Researcher: The target is a glutathione-specific gamma-glutamylcyclotransferase from Methyloceanibacter, and the binder is a 70-residue miniprotein.

Target sequence: MWLFGYGSLMWDGWETRYGCRQRVHAVAPEHRRVFNKKSLERWGTHAQPGLTLNLAPAHEEAHRCRGIAFEFPDEHQTEIEAYLSARETCHASEIAVRLPDEAVTARTYIYDGPRLIENGLTLQERAAMILVAEGIAGSSYDYIANVRAHLDRLGVNDPAVDELWHAVAAARNGDKYE

Starting binder: MNEDYSEEEMEELVEKYMKRIRKYIPNITESSALYFAYAIFEMLYLIPEENLDSYVKVIKIVYEEYKESQ

Here is the predicted structure of the unmutated complex.
């Protein structure tokens, strides 16, 4: 079975528990990264939620999500799905993923539950949320900074991450110079 | 959100899941227990009652990793 990681699954070593056969750079051609999942404990609170990574439909080639594909023995599928559904608090979605030499159907975890932000929030409004939210694991600012650092180390550029990070930086500097 | 359940039915199920979670994770914080209980409620149609204990044991693994990453 194939699994596609686009966030912490790319870099936290989780796959070593389940007999991962392959770990390769891949593209999800129909999906983009988005920060639209609220964090109510780790990276924010109920009063001031943080924002964490998710996937949404891609409409532009430049926004197609570059992540990591993992291959596992099919015998581990039930155990992997139990673990990841508990970790991601949602069920797997099947998506098209392009590997270097082939295309596969991979499982990934797209959150569609009650912790999604409203559709009308602008880039600047999301940046303002990130700037102020703090949870027990750190700030929402620390979360996005860590995402950027890991993607840079893996050689992955992501326009959605960069765009939001620049908006966060602009909001922070705007407060300084007013 | 599961539209087939009233708020009262939802609260009863969430309380049941909280009790089951505390059975396997007695030191869990209330906020973390609520987080996982609502996650189970959102997935209710895919977790049969006979599998609930096994699923909560997986939640324990996730919770311990969550604590270690802090």
């Amino acid at each position: 079975m194939w699994l596609f990681g686009y966030g912490s699954l790319m870099w936290d070593g989780w796959e070593t528990r389940y007999g991962c056969r392959q770990r390769v750079h891949a593209v999800a051609p129909e999906h983009r990264r988005v920060f639209n999942k609220k964090s109510l404990e780790r990276w924010g609170t109920h009063a001031q939620p943080g924002l964490t990574l998710n996937l949404a439909p891609a409409h532009e080639e430049a926004h197609r999500c570059r992540g990591i594909a993992f291959e596992f023995p099919d015998e581990h599928q039930t155990e992997i799905e139990a673990y990841l559904s508990a970790r991601e608090t949602c069920h797997a979605s099947e998506i098209a993923v392009r590997l270097p030499d082939e295309a596969v159907t991979a499982r990934t975890y797209i959150y569609d539950g009650p912790r999604l932000i409203e559709n009308g929030l602008t880039l600047q409004e999301r940046a303002a949320m990130i700037l102020v939210a703090e949870g027990i694991a750190g700030s929402s600012y620390d979360y996005i900074a860590n995402v950027r650092a890991h993607l840079d180390r893996l050689g992955v550029n992501d326009p959605a991450v960069d765009e939001l990070w620049h908006a966060v930086a602009a909001a922070r500097n705007g407060d300084k110079y007013e | 959100m599961n539209e087939d359940y009233s708020e009262e039915e939802m609260e009863e199920l969430v309380e049941k899941y909280m009790k089951r979670i505390r059975k396997y994770i007695p030191n869990i914080t209330e906020s973390s227990a609520l987080y996982f209980a609502y996650a189970i409620f959102e997935m209710l149609y895919l977790i049969p009652e006979e599998n609930l204990d096994s699923y909560v044991k997986v939640i324990k693994i996730v919770y311990e990793e969550y604590k270690e990453s802090q």

What does the site look like?

Modeller: All structures and outcomes here are computed, not measured. The binder's second helix meets target loop residues, including Glu41, Thr89, His91 and Pro114. Its third lies against the target's helical Tyr83 and Ala86 and reaches Arg17 and Arg42.

Researcher: Would the binder lose grip with Ser31→Gly/Glu42→Asp/Leu46→Phe/Ser69→Thr?

Modeller: Yes, its predicted grip loosens. In the starting design, Ser31 and Ser69 hydrogen-bond to target Glu41 and Arg42, Glu42 rests on target Pro114, and Leu46 has no stable partner. Glycine lacks serine's hydroxyl, but the variant's placement is too uncertain to assign blame.

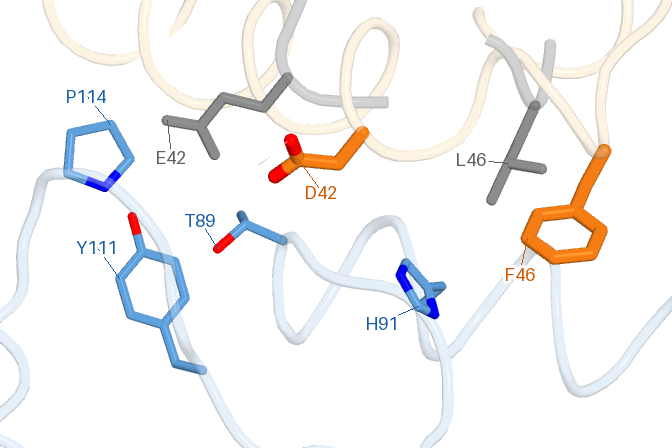
Glu42→Asp and Leu46→Phe near target His91 and Pro114, with old side chains gray, new ones orange and target residues blue. Here and below, any dashes link polar atoms that lie close in one sampled model; the text goes by what most predictions agree on, which may be fewer bonds.

Researcher: How would you classify the effect of Glu42→Met/Tyr66→Val?

Modeller: Predicted binding is greatly decreased. No reliable pose emerges, though valine may be too short to replace Tyr66 against target Arg42, and methionine removes an acid beside target Pro114.

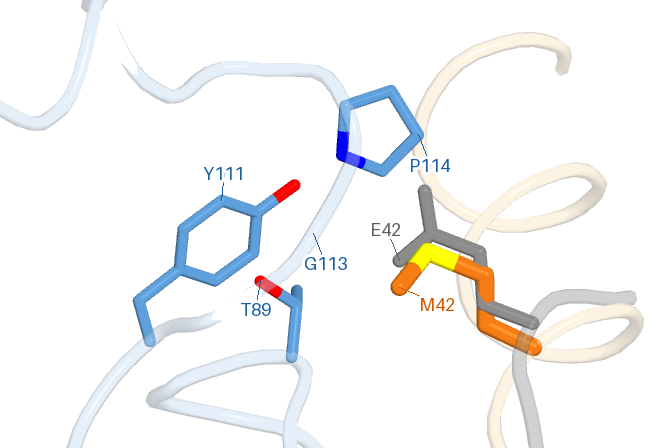
Glu42→Met, overlaid on the earlier pose, near target Tyr111 and Pro114.

Researcher: Would ordering Glu42→Leu/Leu46→Arg/Glu65→Asn/Ser69→Pro give me a better binder?

Modeller: No, a much worse one is predicted, with no dependable placement. Glu65 forms a salt bridge with target Arg17, which neutral asparagine cannot. Proline also lacks Ser69's hydroxyl and may disturb the helix end.

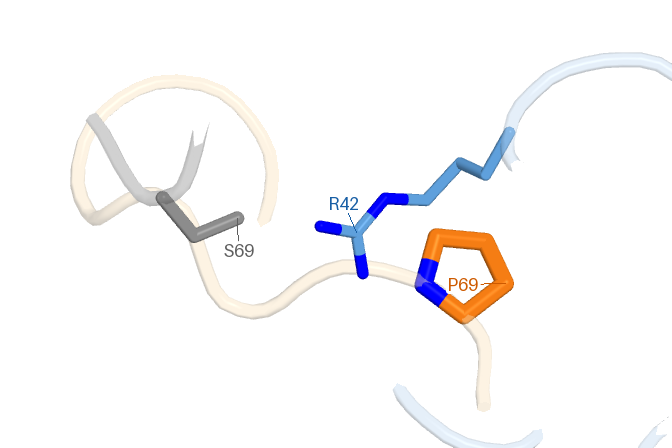
Ser69→Pro, overlaid on the earlier pose, beside target Arg42.

Researcher: Would Ser32→Ala/Tyr66→Met bind better or worse than the best design so far?

Modeller: Worse, by prediction. The pose is uncertain, but alanine cannot keep Ser32's side-chain hydrogen bond to target Glu41, and methionine removes the ring lying against target Arg42.

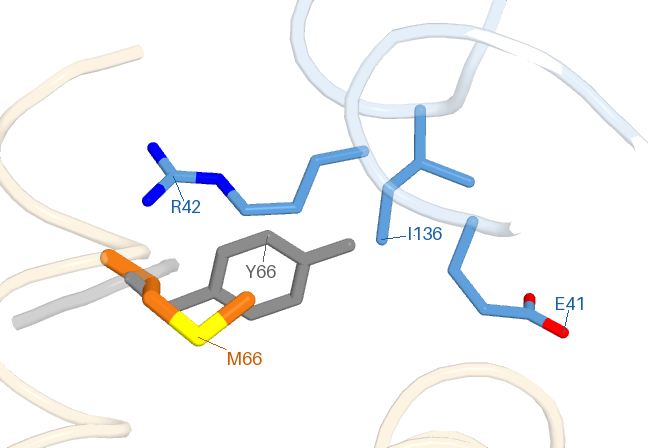
Tyr66→Met near target Glu41, Arg42 and Ile136.

Researcher: Is it true that Phe36→Met/Glu65→Leu leaves binding unaffected?

Modeller: No, predicted binding drops sharply, with no trustworthy pose. Phe36 only grazes target Ala86, though it could support the binder's fold. Leucine can make neither Glu65's salt bridge to target Arg17 nor its hydrogen bond to Tyr83.

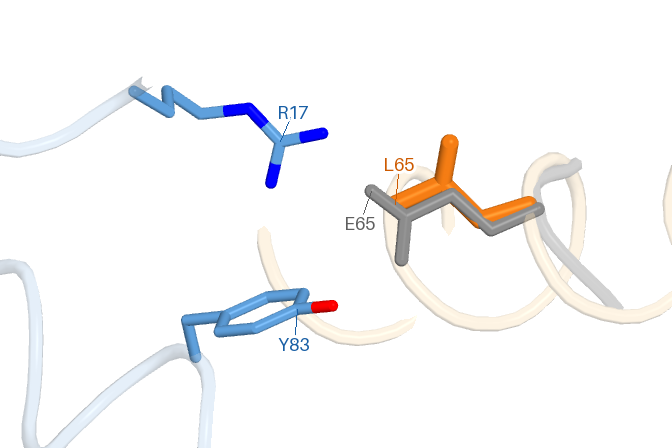
Glu65→Leu, overlaid on the earlier pose, beside target Arg17 and Tyr83.

Researcher: Would Glu30→Asp/Tyr35→Phe/Tyr66→Glu/Ser69→Gln loosen the grip?

Modeller: Yes, the modelled grip loosens greatly, and the placement is unclear. Glu30 has no regular partner, but phenylalanine cannot keep Tyr35's hydrogen bond to target Arg115, and both binder residues touching target Arg42 change.

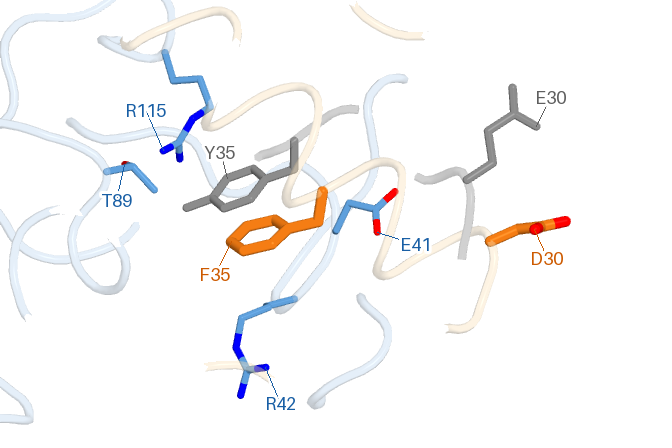
Tyr35→Phe and Glu30→Asp near target Glu41, Thr89 and Arg115.

Researcher: Is binding increased, decreased or unchanged by Tyr66→Glu/Ser69→Glu?

Modeller: Heavily decreased, in the prediction. Two acids might seem to suit target Arg42, yet no convincing pose results. Perhaps added charge cannot replace the tyrosine's packing and the serine's hydrogen bond.

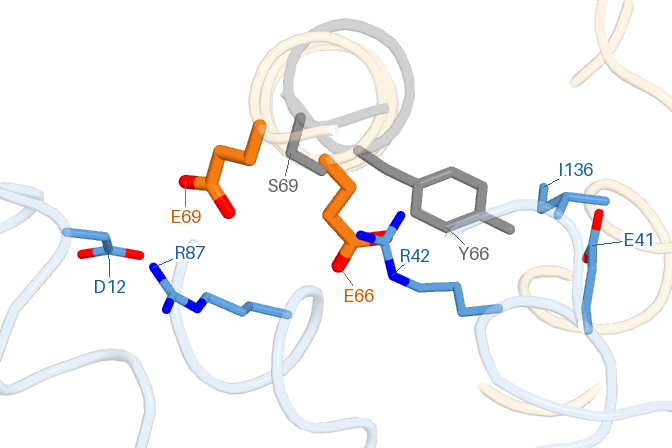
Tyr66→Glu and Ser69→Glu near target Arg42 and Arg87.

Researcher: Would ordering Leu44→Phe/Glu65→Asp get me a better binder?

Modeller: Yes, a far better one is predicted, and it becomes the best design so far. Leu44 had no lasting contact, whereas Phe44 lies against target His91. Asp65 keeps the salt bridge to target Arg17 and the hydrogen bond to Tyr83. It no longer packs against that ring, but binder Ile61 now does. Binder Tyr55 loses its hydrogen bond to target Ser85. The new aromatic contact and the shorter acid may both help.

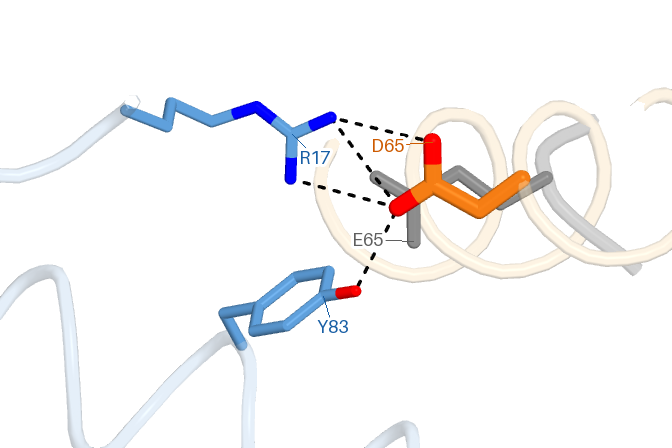
Glu65→Asp beside target Arg17 and Tyr83.

Researcher: Building on that, would Ser32→Met/Glu42→Ser/Val58→Gln/Asp65→Ser bind better or worse?

Modeller: Far worse, as modelled. Met32 touches target Glu41 without serine's hydrogen bonds. Ser42 loses the glutamate's hold on target Tyr111 and Pro114, and Ser65 lets go of Arg17 and Tyr83. Gln58 still meets target Ala82 and Tyr83, so the lost polar anchors are the likelier cause.

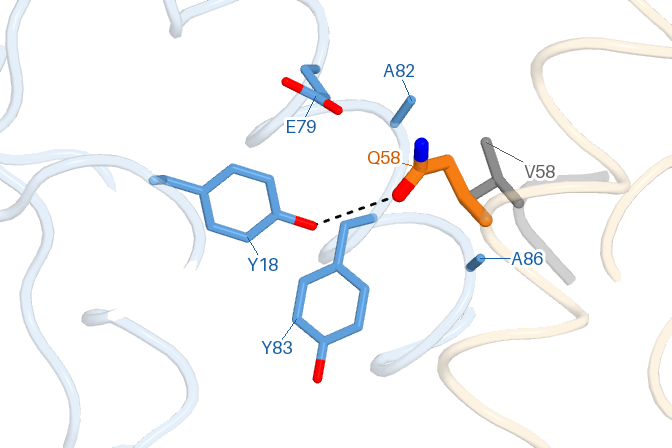
Val58→Gln near target Ala82, Tyr83 and Ala86.

Researcher: Would Ile61→Thr/Tyr66→Ile leave binding unaffected?

Modeller: No, computed binding falls. Thr61 still contacts target Tyr83, as Asp65 now does too. But Ile66 only brushes target Arg42 and lacks tyrosine's hydrogen bond to the Arg87 backbone. Binder Ser31 and Ser32 also lose their bonds to target Glu41, suggesting a shift across the interface.

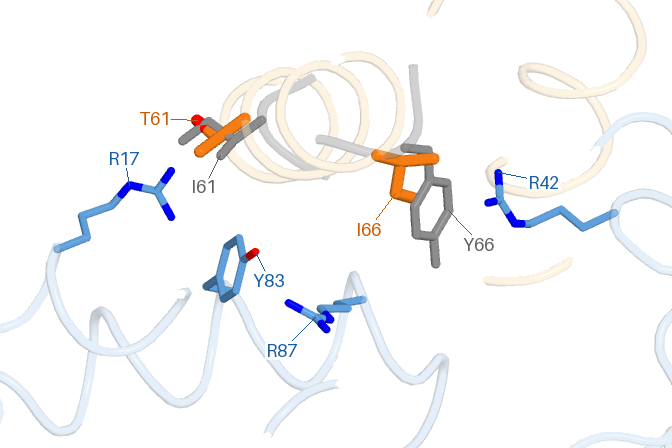
Ile61→Thr and Tyr66→Ile near target Arg42, Tyr83 and Arg87.

Researcher: Would Ser31→Thr/Met43→Asn lose grip on the target?

Modeller: Yes, the predicted grip is much looser. Thr31 touches target Glu41 without serine's hydrogen bond. Met43 spans target Ser85, Thr89, Cys90 and His91, while asparagine packs only against the last two. Its new hydrogen bonds to the Ser85 and Cys90 backbone apparently do not compensate.

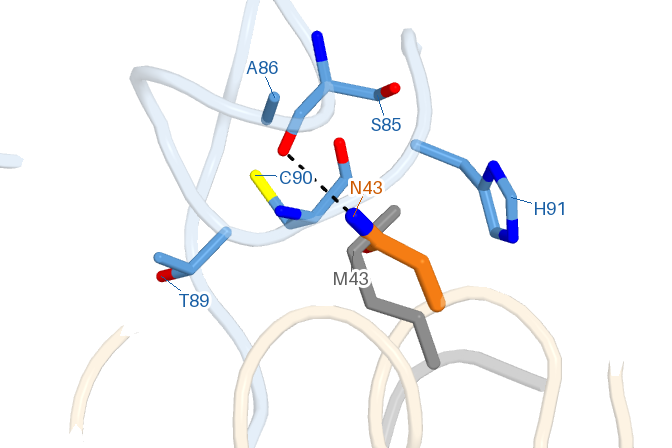
Met43→Asn among target Ser85, Thr89, Cys90 and His91.

Researcher: How would you classify Ser31→Asp/Val58→Gln/Val62→Trp/Asp65→Trp?

Modeller: Expected binding is greatly decreased, with no credible pose. Asp31 could repel target Glu41, and Trp65 cannot form the salt bridge. Tryptophan may also be too bulky where Val62 fits against target Tyr83, Ala86 and Arg87.

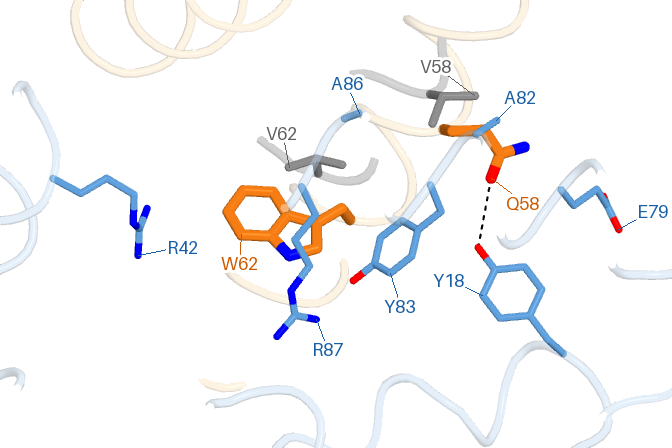
Val58→Gln and Val62→Trp near target Tyr83, Ala86 and Arg87.

Researcher: Would ordering Leu13→Tyr/Met43→Gln give me a better binder?

Modeller: No, a worse one is predicted. Gln43 keeps the backbone hydrogen bond to target His91 and packs against Thr89 and Cys90, but loses packing with Ser85 and His91. That suggests methionine fits better, although binder position 13, which has no stable target contact either way, could affect the fold.

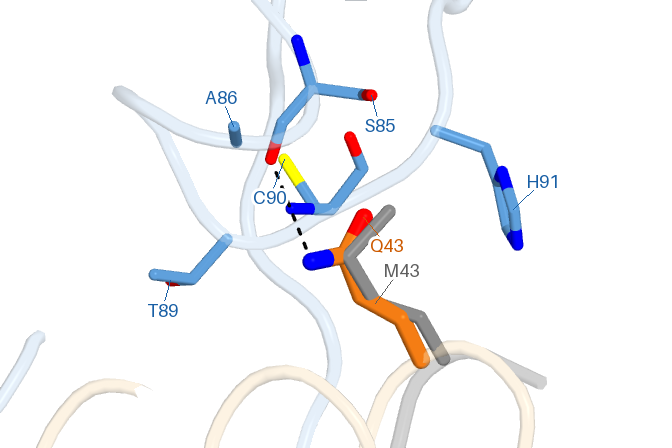
Met43→Gln among target Ser85, Thr89, Cys90 and His91.

Researcher: Is Ser32→Leu/Met43→Ile/Phe44→Lys/Ile59→Val better or worse?

Modeller: Worse, by prediction. Leu32 trades hydrogen bonds with target Glu41 for contact with Ile136. Ile43 and Lys44 both lose target His91, while position 59 still just skims Ala86. Binder Tyr45 and Leu46 pick up His91 instead, but Ser31 releases target Glu41 and Glu42 leaves Pro114, so the rearrangement seems a poor exchange.

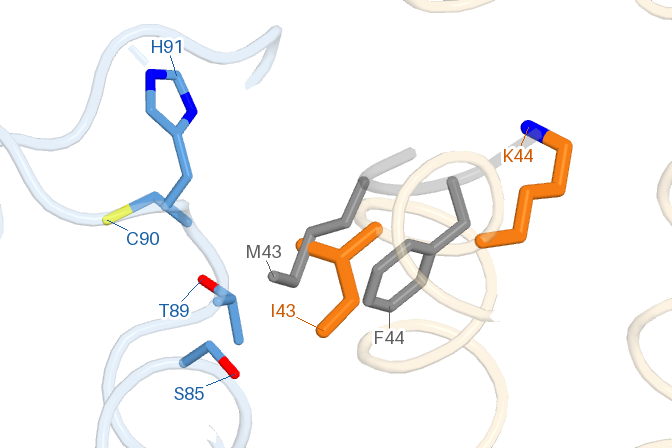
Met43→Ile and Phe44→Lys near target Thr89, Cys90 and His91.

Researcher: Is binding unaffected by Tyr55→Glu/Asp65→Gly?

Modeller: No, predicted binding drops steeply, and the placement is doubtful. Glutamate puts a charge where the Tyr55 ring covers target Ala86. Glycine removes the acid facing target Arg17 and Tyr83, and may weaken the helix.

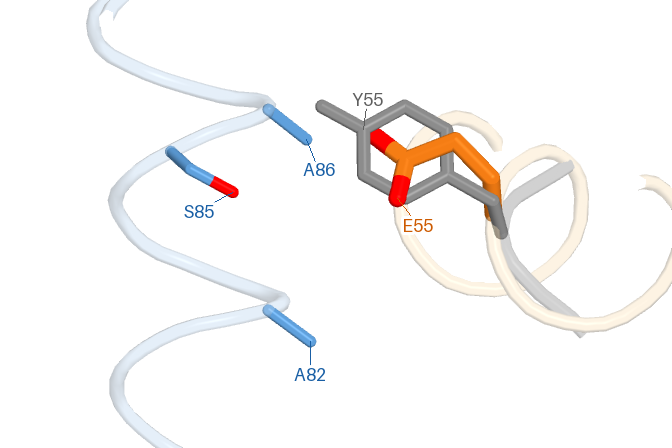
Tyr55→Glu, overlaid on the earlier pose, near target Ser85 and Ala86.

Researcher: Would Ser32→Ala/Tyr35→Asp/Met43→Gln/Tyr66→Met lose grip?

Modeller: Yes, the modelled grip loosens greatly. Ala32 scarcely reaches target Glu41. Asp35 loses tyrosine's contacts with target Glu41 and Thr89, perhaps repelled by the former, and Gln43 retains only His91. Met66 packs against target Arg42 and bonds to it through the backbone, but loses the Arg87 hydrogen bond.

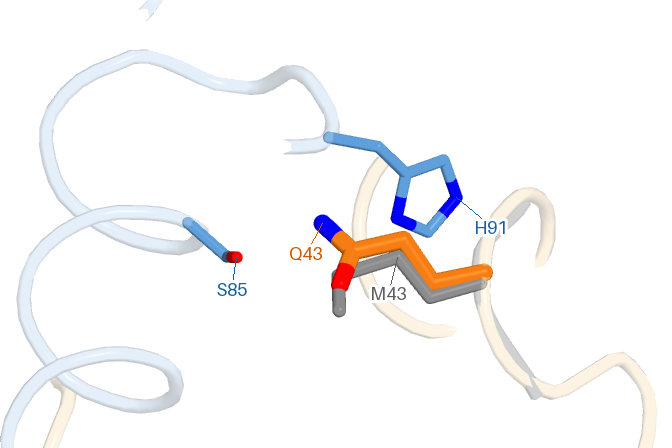
Met43→Gln near target Ser85 and His91, with the earlier binder overlaid on the new pose.

Researcher: Is binding increased, decreased or unchanged by Tyr35→Gln/Ala39→Ser/Leu46→Gln/Tyr55→Phe?

Modeller: Predicted binding is increased, making this the best design so far. Gln35 keeps target Glu41 but leaves Thr89, which Ser39 touches as alanine did. Position 46 still has no regular partner. Phe55 stays against target Ala86 without the hydrogen bond to its backbone. These contacts do not explain the gain, and no single mutation can be credited.

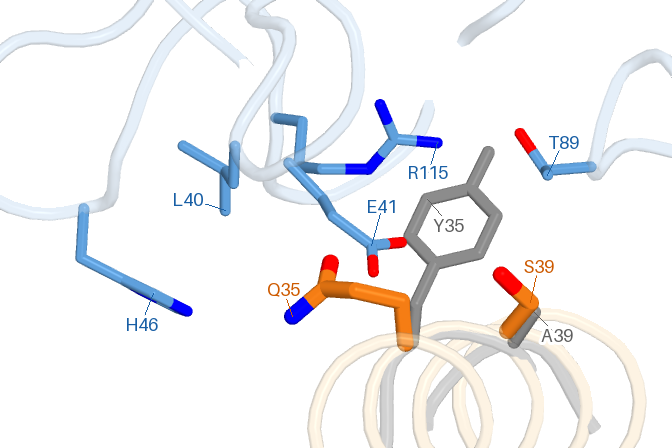
Tyr35→Gln and Ala39→Ser near target Glu41, Thr89 and Arg115.

Researcher: Which design is best overall?

Modeller: That one, carrying Tyr35→Gln/Ala39→Ser/Leu44→Phe/Leu46→Gln/Tyr55→Phe/Glu65→Asp. It is predicted to bind far better than the start, with a confidently modelled interface.

Final binder: MNEDYSEEEMEELVEKYMKRIRKYIPNITESSALQFAYSIFEMFYQIPEENLDSFVKVIKIVYEDYKESQ

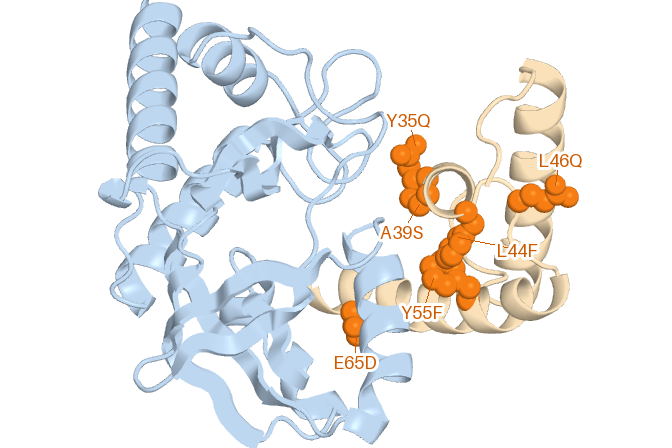
The final complex, with the target pale blue, the binder pale orange and side chains that differ from the start as orange spheres.

Researcher: What does this target want from a binder?

Modeller: Mutations came in groups, so each preference is an inference. On the binder's second helix, the predictions favor serines at 31 and 32 to hydrogen-bond target Glu41, with neutral Gln35 alongside and a small residue at 39 against Thr89. They favor Glu42 for target Tyr111 and Pro114, flexible, nonpolar Met43 across Ser85 and Thr89 to His91, and aromatic Phe44 on His91.

On the third helix, they favor a ring at 55 over target Ala86, with no hydroxyl required, and compact hydrophobic Val58, Ile61 and Val62 around Tyr83. Position 65 suits an acid, aspartate in the best design, for target Arg17 and Tyr83. Tyr66 serves both target Arg42 and the Arg87 backbone.

The predictions argue against removing the acid at 65, replacing Glu42 or Tyr66, putting a polar or branched residue at 43, crowding position 62, or adding acids beside target Glu41.